# Minibinder variants against an FCD domain-containing protein

The target is an FCD domain-containing protein from Enterobacteriaceae.

Target sequence: MPVITSEQFNEYMRMRRLIEPELAEKAVLNMDDKCFEECLSMCQKLRSAYDRRDVYLAHQLNLTLRLKLYIHAGLPEFFKIVTQLWINLGPTLSYTFESDSEEKWPIFFSSLELALSNRDAGAAADAIRESLDKGLRIYLSLLTEQGE

Starting binder: SPIRQELLRGINEIIDFFREVRDSDNPDSDKVIELIALALFALYDYIHLGDLRAIKKFREIYKEAMRLLRKIKKRQQ

All structures and binding effects here are model predictions and may differ from what experiments would show.

## Trial 1: L43M

In terms of predicted binding, L43M is neither a gain nor a loss relative to the starting design, which remains the incumbent. In binder helix 2, leucine only grazes target I87, whereas methionine rests against it. Binder R19 meanwhile loses its hydrogen bond to the target P76 backbone and its salt bridge to target E77, which may offset the added packing.

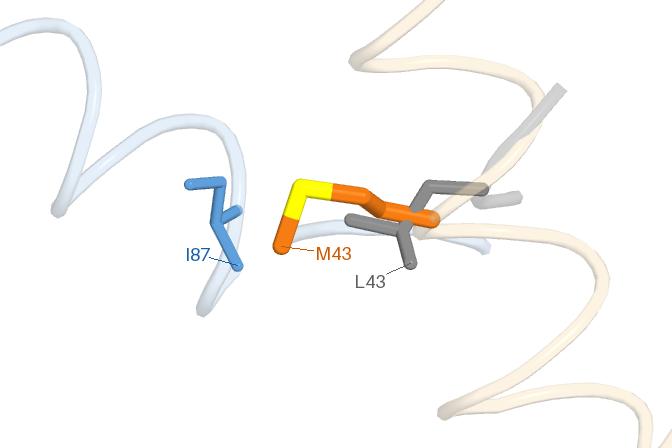
L43M beside target I87, with the old side chain gray, the new one orange and target residues blue. These views use one predicted model apiece and draw its polar contacts as dashes; some don't hold up in repeat predictions, and the text doesn't count them.

## Trial 2: I33V

By the model's reckoning, the I33V variant is about as good a binder as the incumbent and does not replace it. Valine is one carbon smaller but still reaches target L67, K68 and I71 from helix 2, so either branched side chain appears adequate.

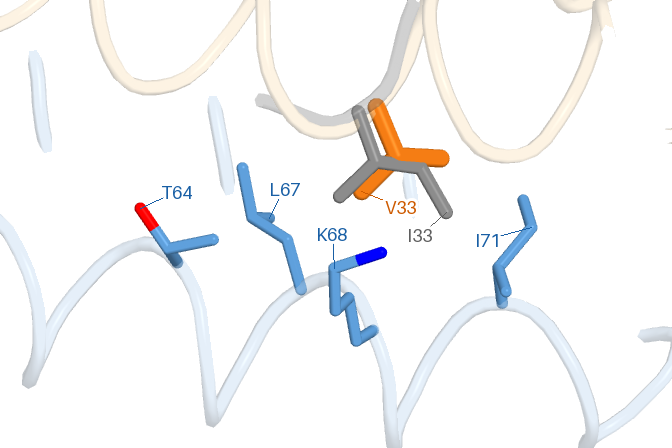
I33V with target T64, L67, K68 and I71.

## Trial 3: D30P

D30P counts as a predicted loss for binding and is discarded. The helix 2 aspartate forms a salt bridge with target K68, despite lying near the like-charged target E38. The variant cannot be placed reliably on the target, so its contacts are unknown. Either the missing charge or proline's backbone constraint could be responsible.

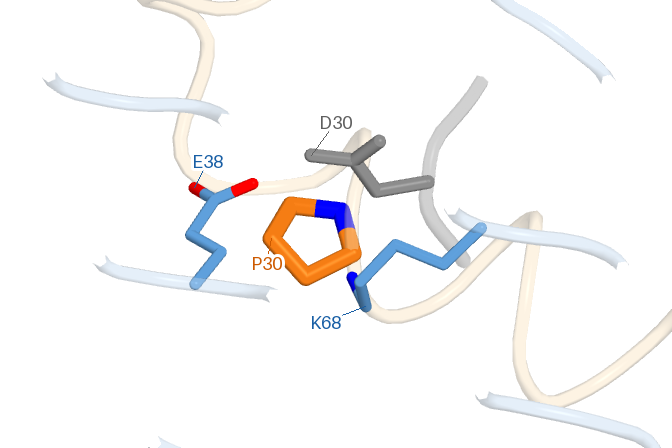
D30P with target E38 and K68.

## Trial 4: D25E

Should D25E be adopted, the target is expected to be held about equally tightly, so the incumbent stays. This loop aspartate sits near target D32, another acid, while the longer glutamate just brushes target K34. Any relief of repulsion seems too small to matter.

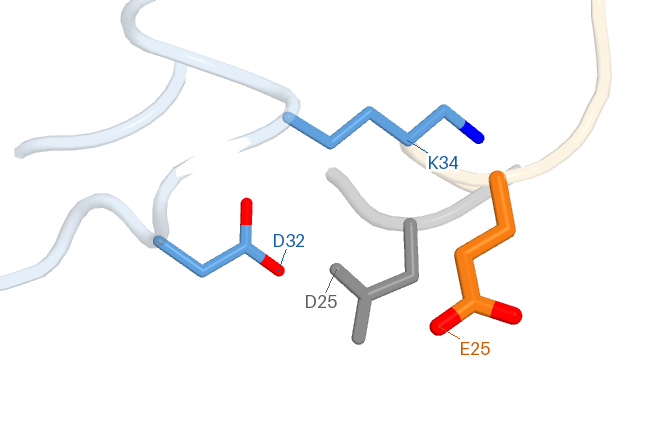
D25E with target D32 and K34.

## Trial 5: I15D

The model suggests that I15D leaves affinity about where it was, and isoleucine is retained. In helix 1, packing against target T83 gives way to a hydrogen bond with the same residue, which may compensate. Binder R19 loses its bond to the target P76 backbone.

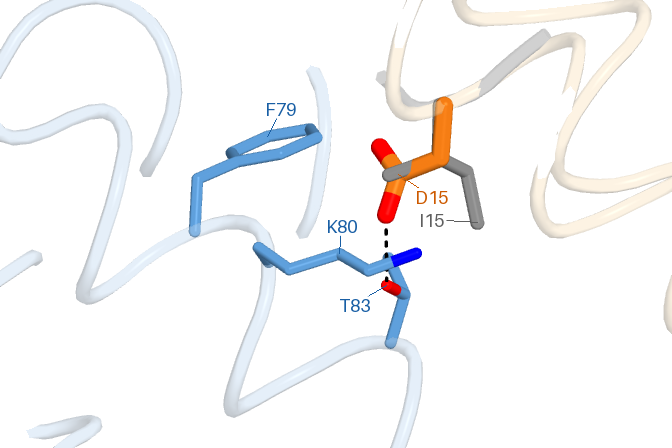
I15D with target F79, K80 and T83.

## Trial 6: L38N

For predicted binding, L38N is neither an advance nor a setback and is not kept. Leucine in helix 2 lies against target Q60, and asparagine hydrogen-bonds to it instead. Glutamine offers both methylene groups and an amide, which probably lets it accept either partner.

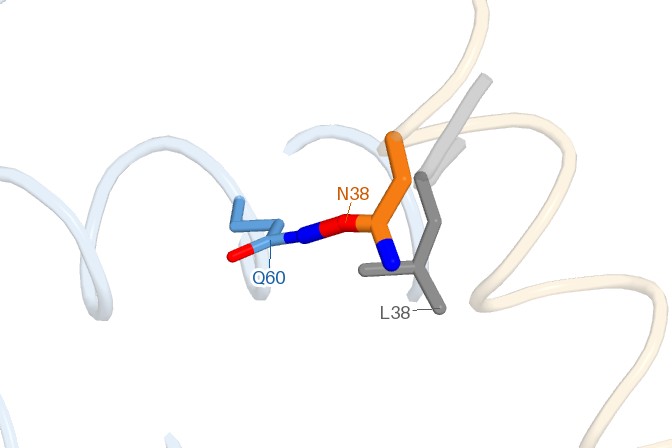
L38N with target Q60.

## Trial 7: F41M

By the model's reckoning, the F41M variant is a far stronger binder, and it becomes the incumbent. Both side chains contact target Y56, H59, Q60 and L63 from helix 2. Nearby, binder A37 gains packing with target L63, and binder L40 with target W86. In helix 1, R19 trades packing on target P76 for target F79.

Since position 41 keeps the same partners, the benefit probably lies in shape. Flexible methionine may fit where a rigid ring is too bulky, letting the helix settle against the target.

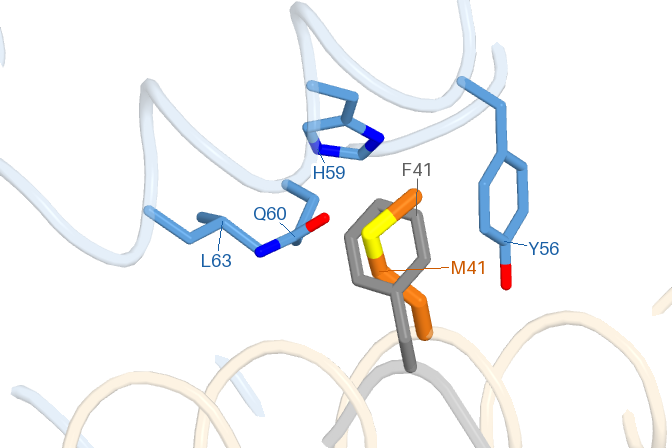
F41M with target Y56, H59, Q60 and L63.

## Trial 8: I11F

I11F rates as neutral for modelled binding and is set aside. Isoleucine in helix 1 scarcely reaches target I87, while phenylalanine covers target T83 and I87. However, binder M41 loses target Q60 and binder D45 loses a hydrogen bond to target Y56, so gains and losses may cancel.

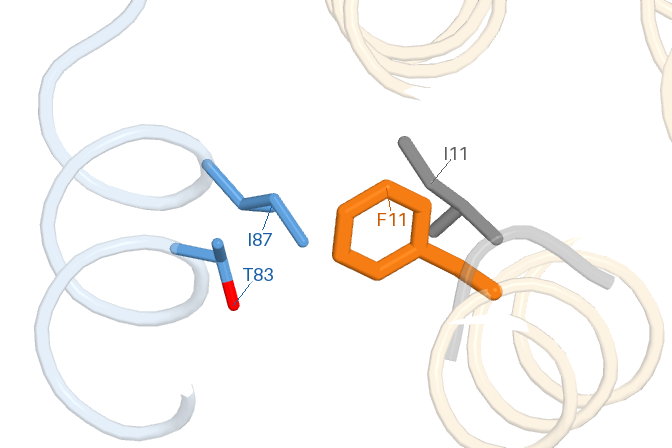
I11F with target T83 and I87.

## Trial 9: I15E

With I15E, the target is predicted to be held more weakly, so the incumbent stands. Glutamate keeps the packing on target T83 and adds a hydrogen bond to it. Binder R19, a turn along helix 1, loses its bond to the target P76 backbone and its packing on target F79 and K80, though it now rests on P76. The cost may lie in disturbing this neighbor more than in charge, since aspartate is tolerated in the F41 background.

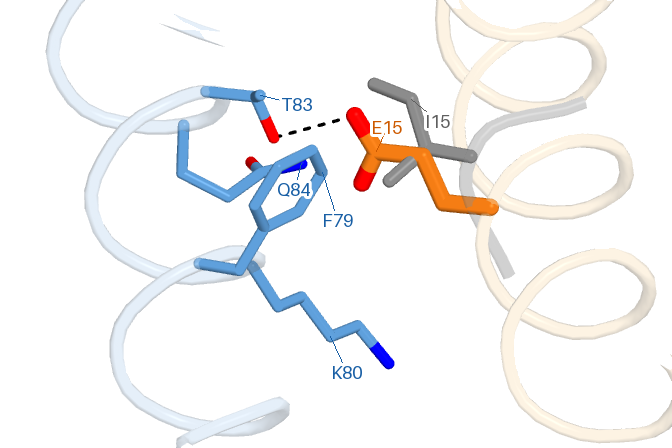
I15E with target F79, K80, T83 and Q84.

## Trial 10: R4I

The model suggests that R4I leaves affinity essentially unchanged, and it is not carried forward. Neither residue makes a lasting target contact from this early part of helix 1.

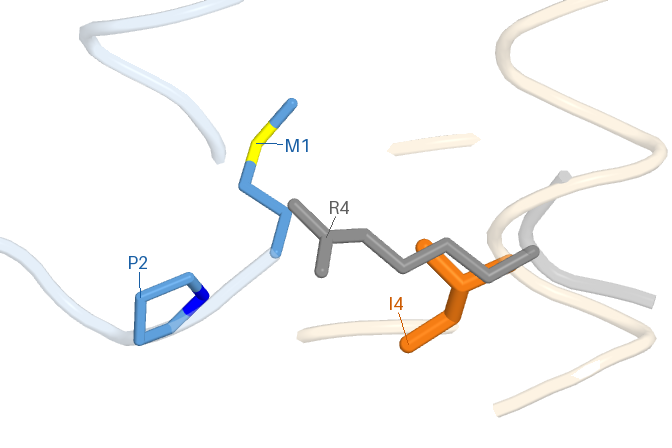
R4I with target M1 and P2.

## Trial 11: L40V

In terms of computed binding, L40V is level with the incumbent, which stays. Leucine in helix 2 meets target W86 and I87, while valine meets target L63 and I87. This hydrophobic patch seems to accommodate either size.

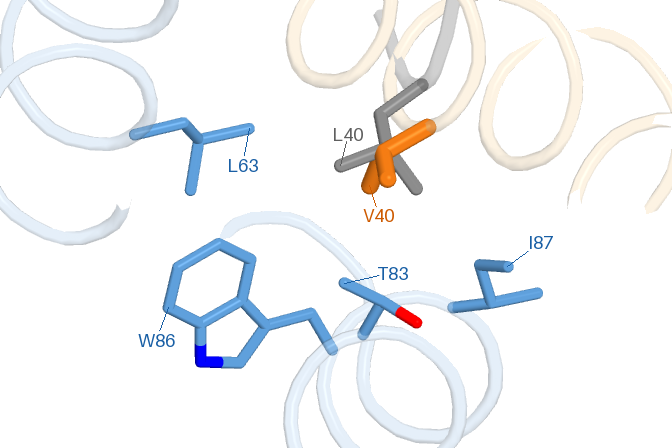
L40V with target L63, T83, W86 and I87.

## Trial 12: A37I

The model rates the A37I variant a far weaker binder than the incumbent, and it is rejected. Alanine in helix 2 fits against target L63 and T64. Isoleucine instead contacts target T64, L67 and K68, and the binder shifts on the target. In helix 1, N12 loses its hydrogen bond to target Q84, I15 its packing on target T83, and R19 its bond to the target P76 backbone. The branched side chain probably lacks room and displaces the rest of the interface.

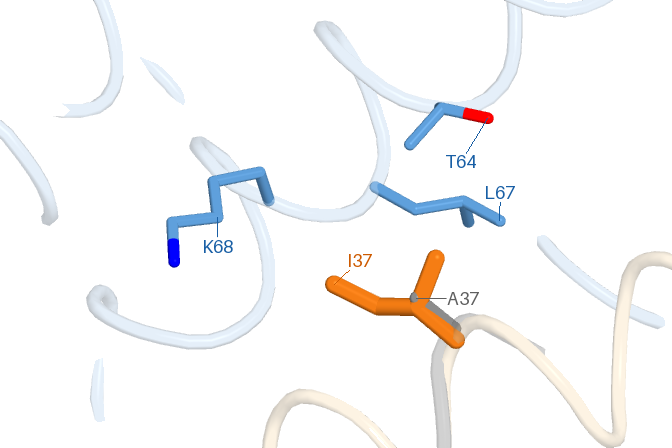
A37I with target T64, L67 and K68, the old binder superimposed on the new pose.

## Trial 13: I15S

I15S counts as a large predicted loss for binding and is dropped. Serine hardly reaches target T83, against which isoleucine packs. Binder R19 loses target F79 and its bond to the target P76 backbone, and binder L40 loses target W86. Serine may fare worst of the residues tried here because it offers T83 neither packing nor the hydrogen bond that both acids supply.

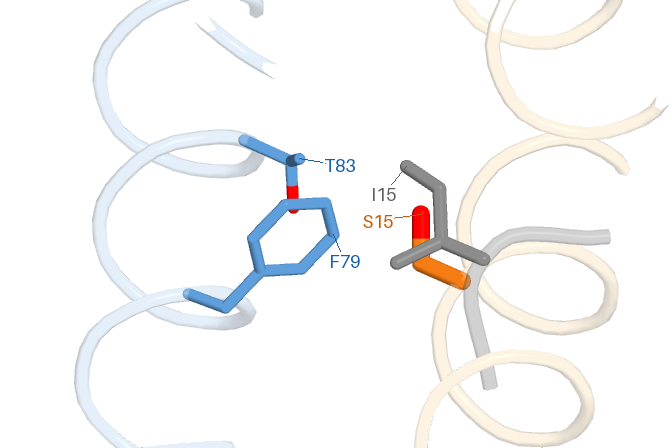
I15S with target F79 and T83.

## Trial 14: A42V

Should A42V be adopted, the modelled grip on the target would be much the same, so alanine stays. It has no stable target contact from helix 2, and valine only skims target Y56, apparently too lightly to help.

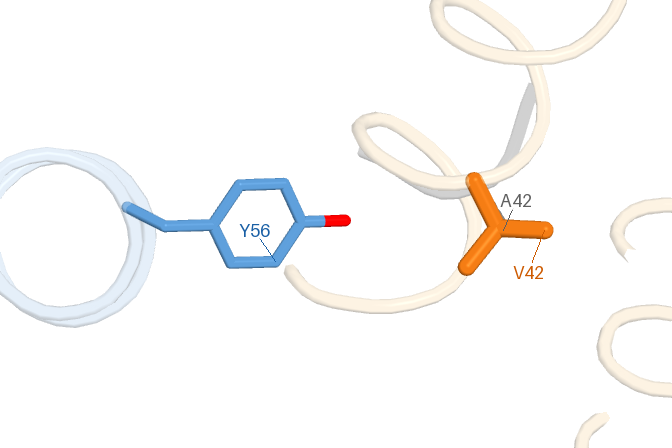
A42V with target Y56.

## Trial 15: R22F

The model suggests that R22F leaves affinity higher than before, and it joins F41M in the incumbent. The loop arginine lies against target I71, whereas phenylalanine spans target I71 and H72. Binder I15, R19 and Y44 also gain packing with target F79, P76 and H59, respectively. A broad aromatic face likely covers the isoleucine and histidine better than a flexible, charged chain does.

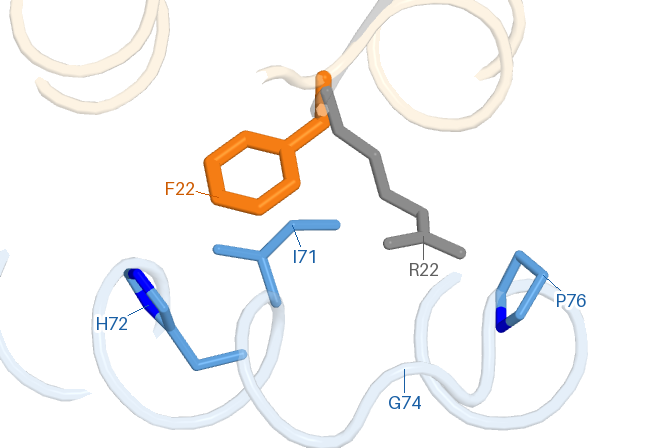
R22F with target I71, H72, G74 and P76.

## Trial 16: R19K

In predicted binding, R19K is neither a gain nor a loss, and arginine remains. Lysine in helix 1 preserves the salt bridge to target E77 and packing on target P76 and K80. It gives up target F79 and the P76 backbone hydrogen bond at no evident cost.

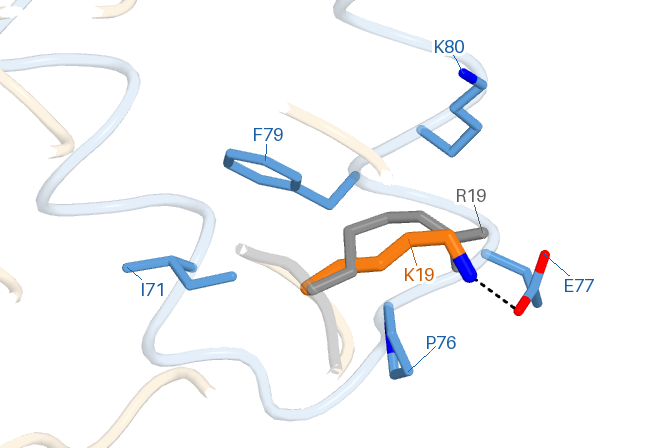
R19K with target P76, E77, F79 and K80.

## Trial 17: R19L

By the model's reckoning, the R19L variant binds about as well as the incumbent, which is retained. Leucine loses both the salt bridge and the hydrogen bond but keeps packing on target P76, F79 and K80. Binder L40 and L43 gain target I87. Together with R19K, this suggests that nonpolar contact is sufficient at position 19.

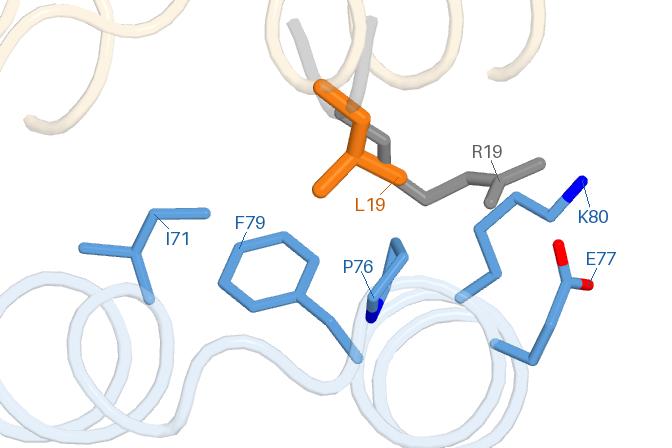
R19L with target P76, E77, F79 and K80.

## Trial 18: F22I

F22I registers as a predicted loss for binding and is not kept. Isoleucine in the loop holds target I71 but, like arginine, misses target H72. Binder I15 and R19 also lose target F79, although binder I33 gains target I71. Hydrophobicity alone therefore seems insufficient here.

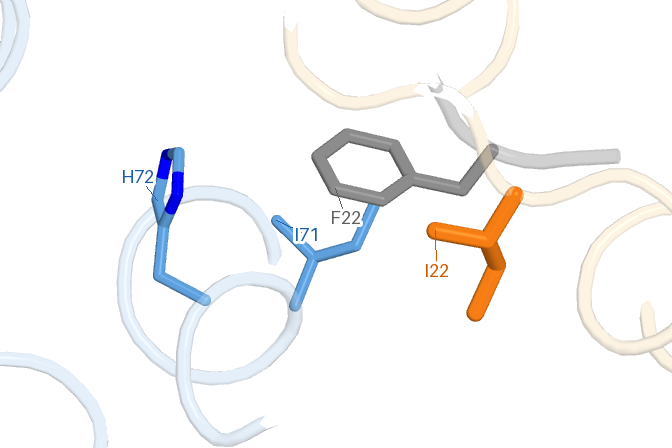
F22I with target I71 and H72.

## Trial 19: F22W

With F22W, the target is expected to be held about equally tightly, so phenylalanine stays. Tryptophan also spans target I71 and H72, supporting the inference that an aromatic ring reaching both is what matters. Its extra size brings no apparent benefit.

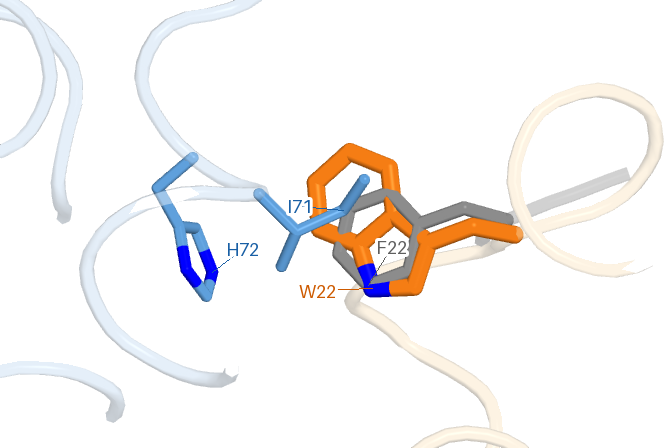
F22W with target I71 and H72.

## Best design: F41M+R22F

The best design carries F41M+R22F. It is predicted to bind far better than the start, and its interface is modelled with confidence.

Final binder: SPIRQELLRGINEIIDFFREVFDSDNPDSDKVIELIALALMALYDYIHLGDLRAIKKFREIYKEAMRLLRKIKKRQQ

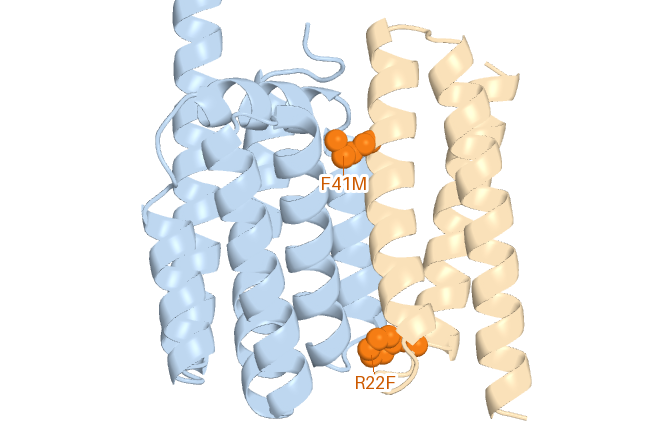
The final complex, with the target pale blue, the binder pale orange and the side chains changed by F41M+R22F as orange spheres.

## What the predictions favor

In binder helix 2, the predictions favor flexible methionine over phenylalanine at position 41, against target Y56, H59, Q60 and L63. They also favor small alanine at 37, against target L63 and T64. In the loop, position 22 does best with an aromatic ring spanning target I71 and H72. In helix 1, nothing tried surpasses isoleucine at 15, against target F79 and T83.

Binder positions 19, 33 and 40 accept other side chains that maintain packing, and 38 accepts a hydrogen-bonding amide. Further contacts, not tested by mutation, link binder N12 and D16 to target K80, binder F18 to target I71 and F79, and binder Y44, I47 and H48 to target P91.

The predictions argue against bulk at binder position 37, serine or glutamate at 15, isoleucine at 22, and proline in place of D30, which pairs with target K68. Adding hydrophobic contact at the margins, at binder positions 11, 42 or 43, brings no predicted gain.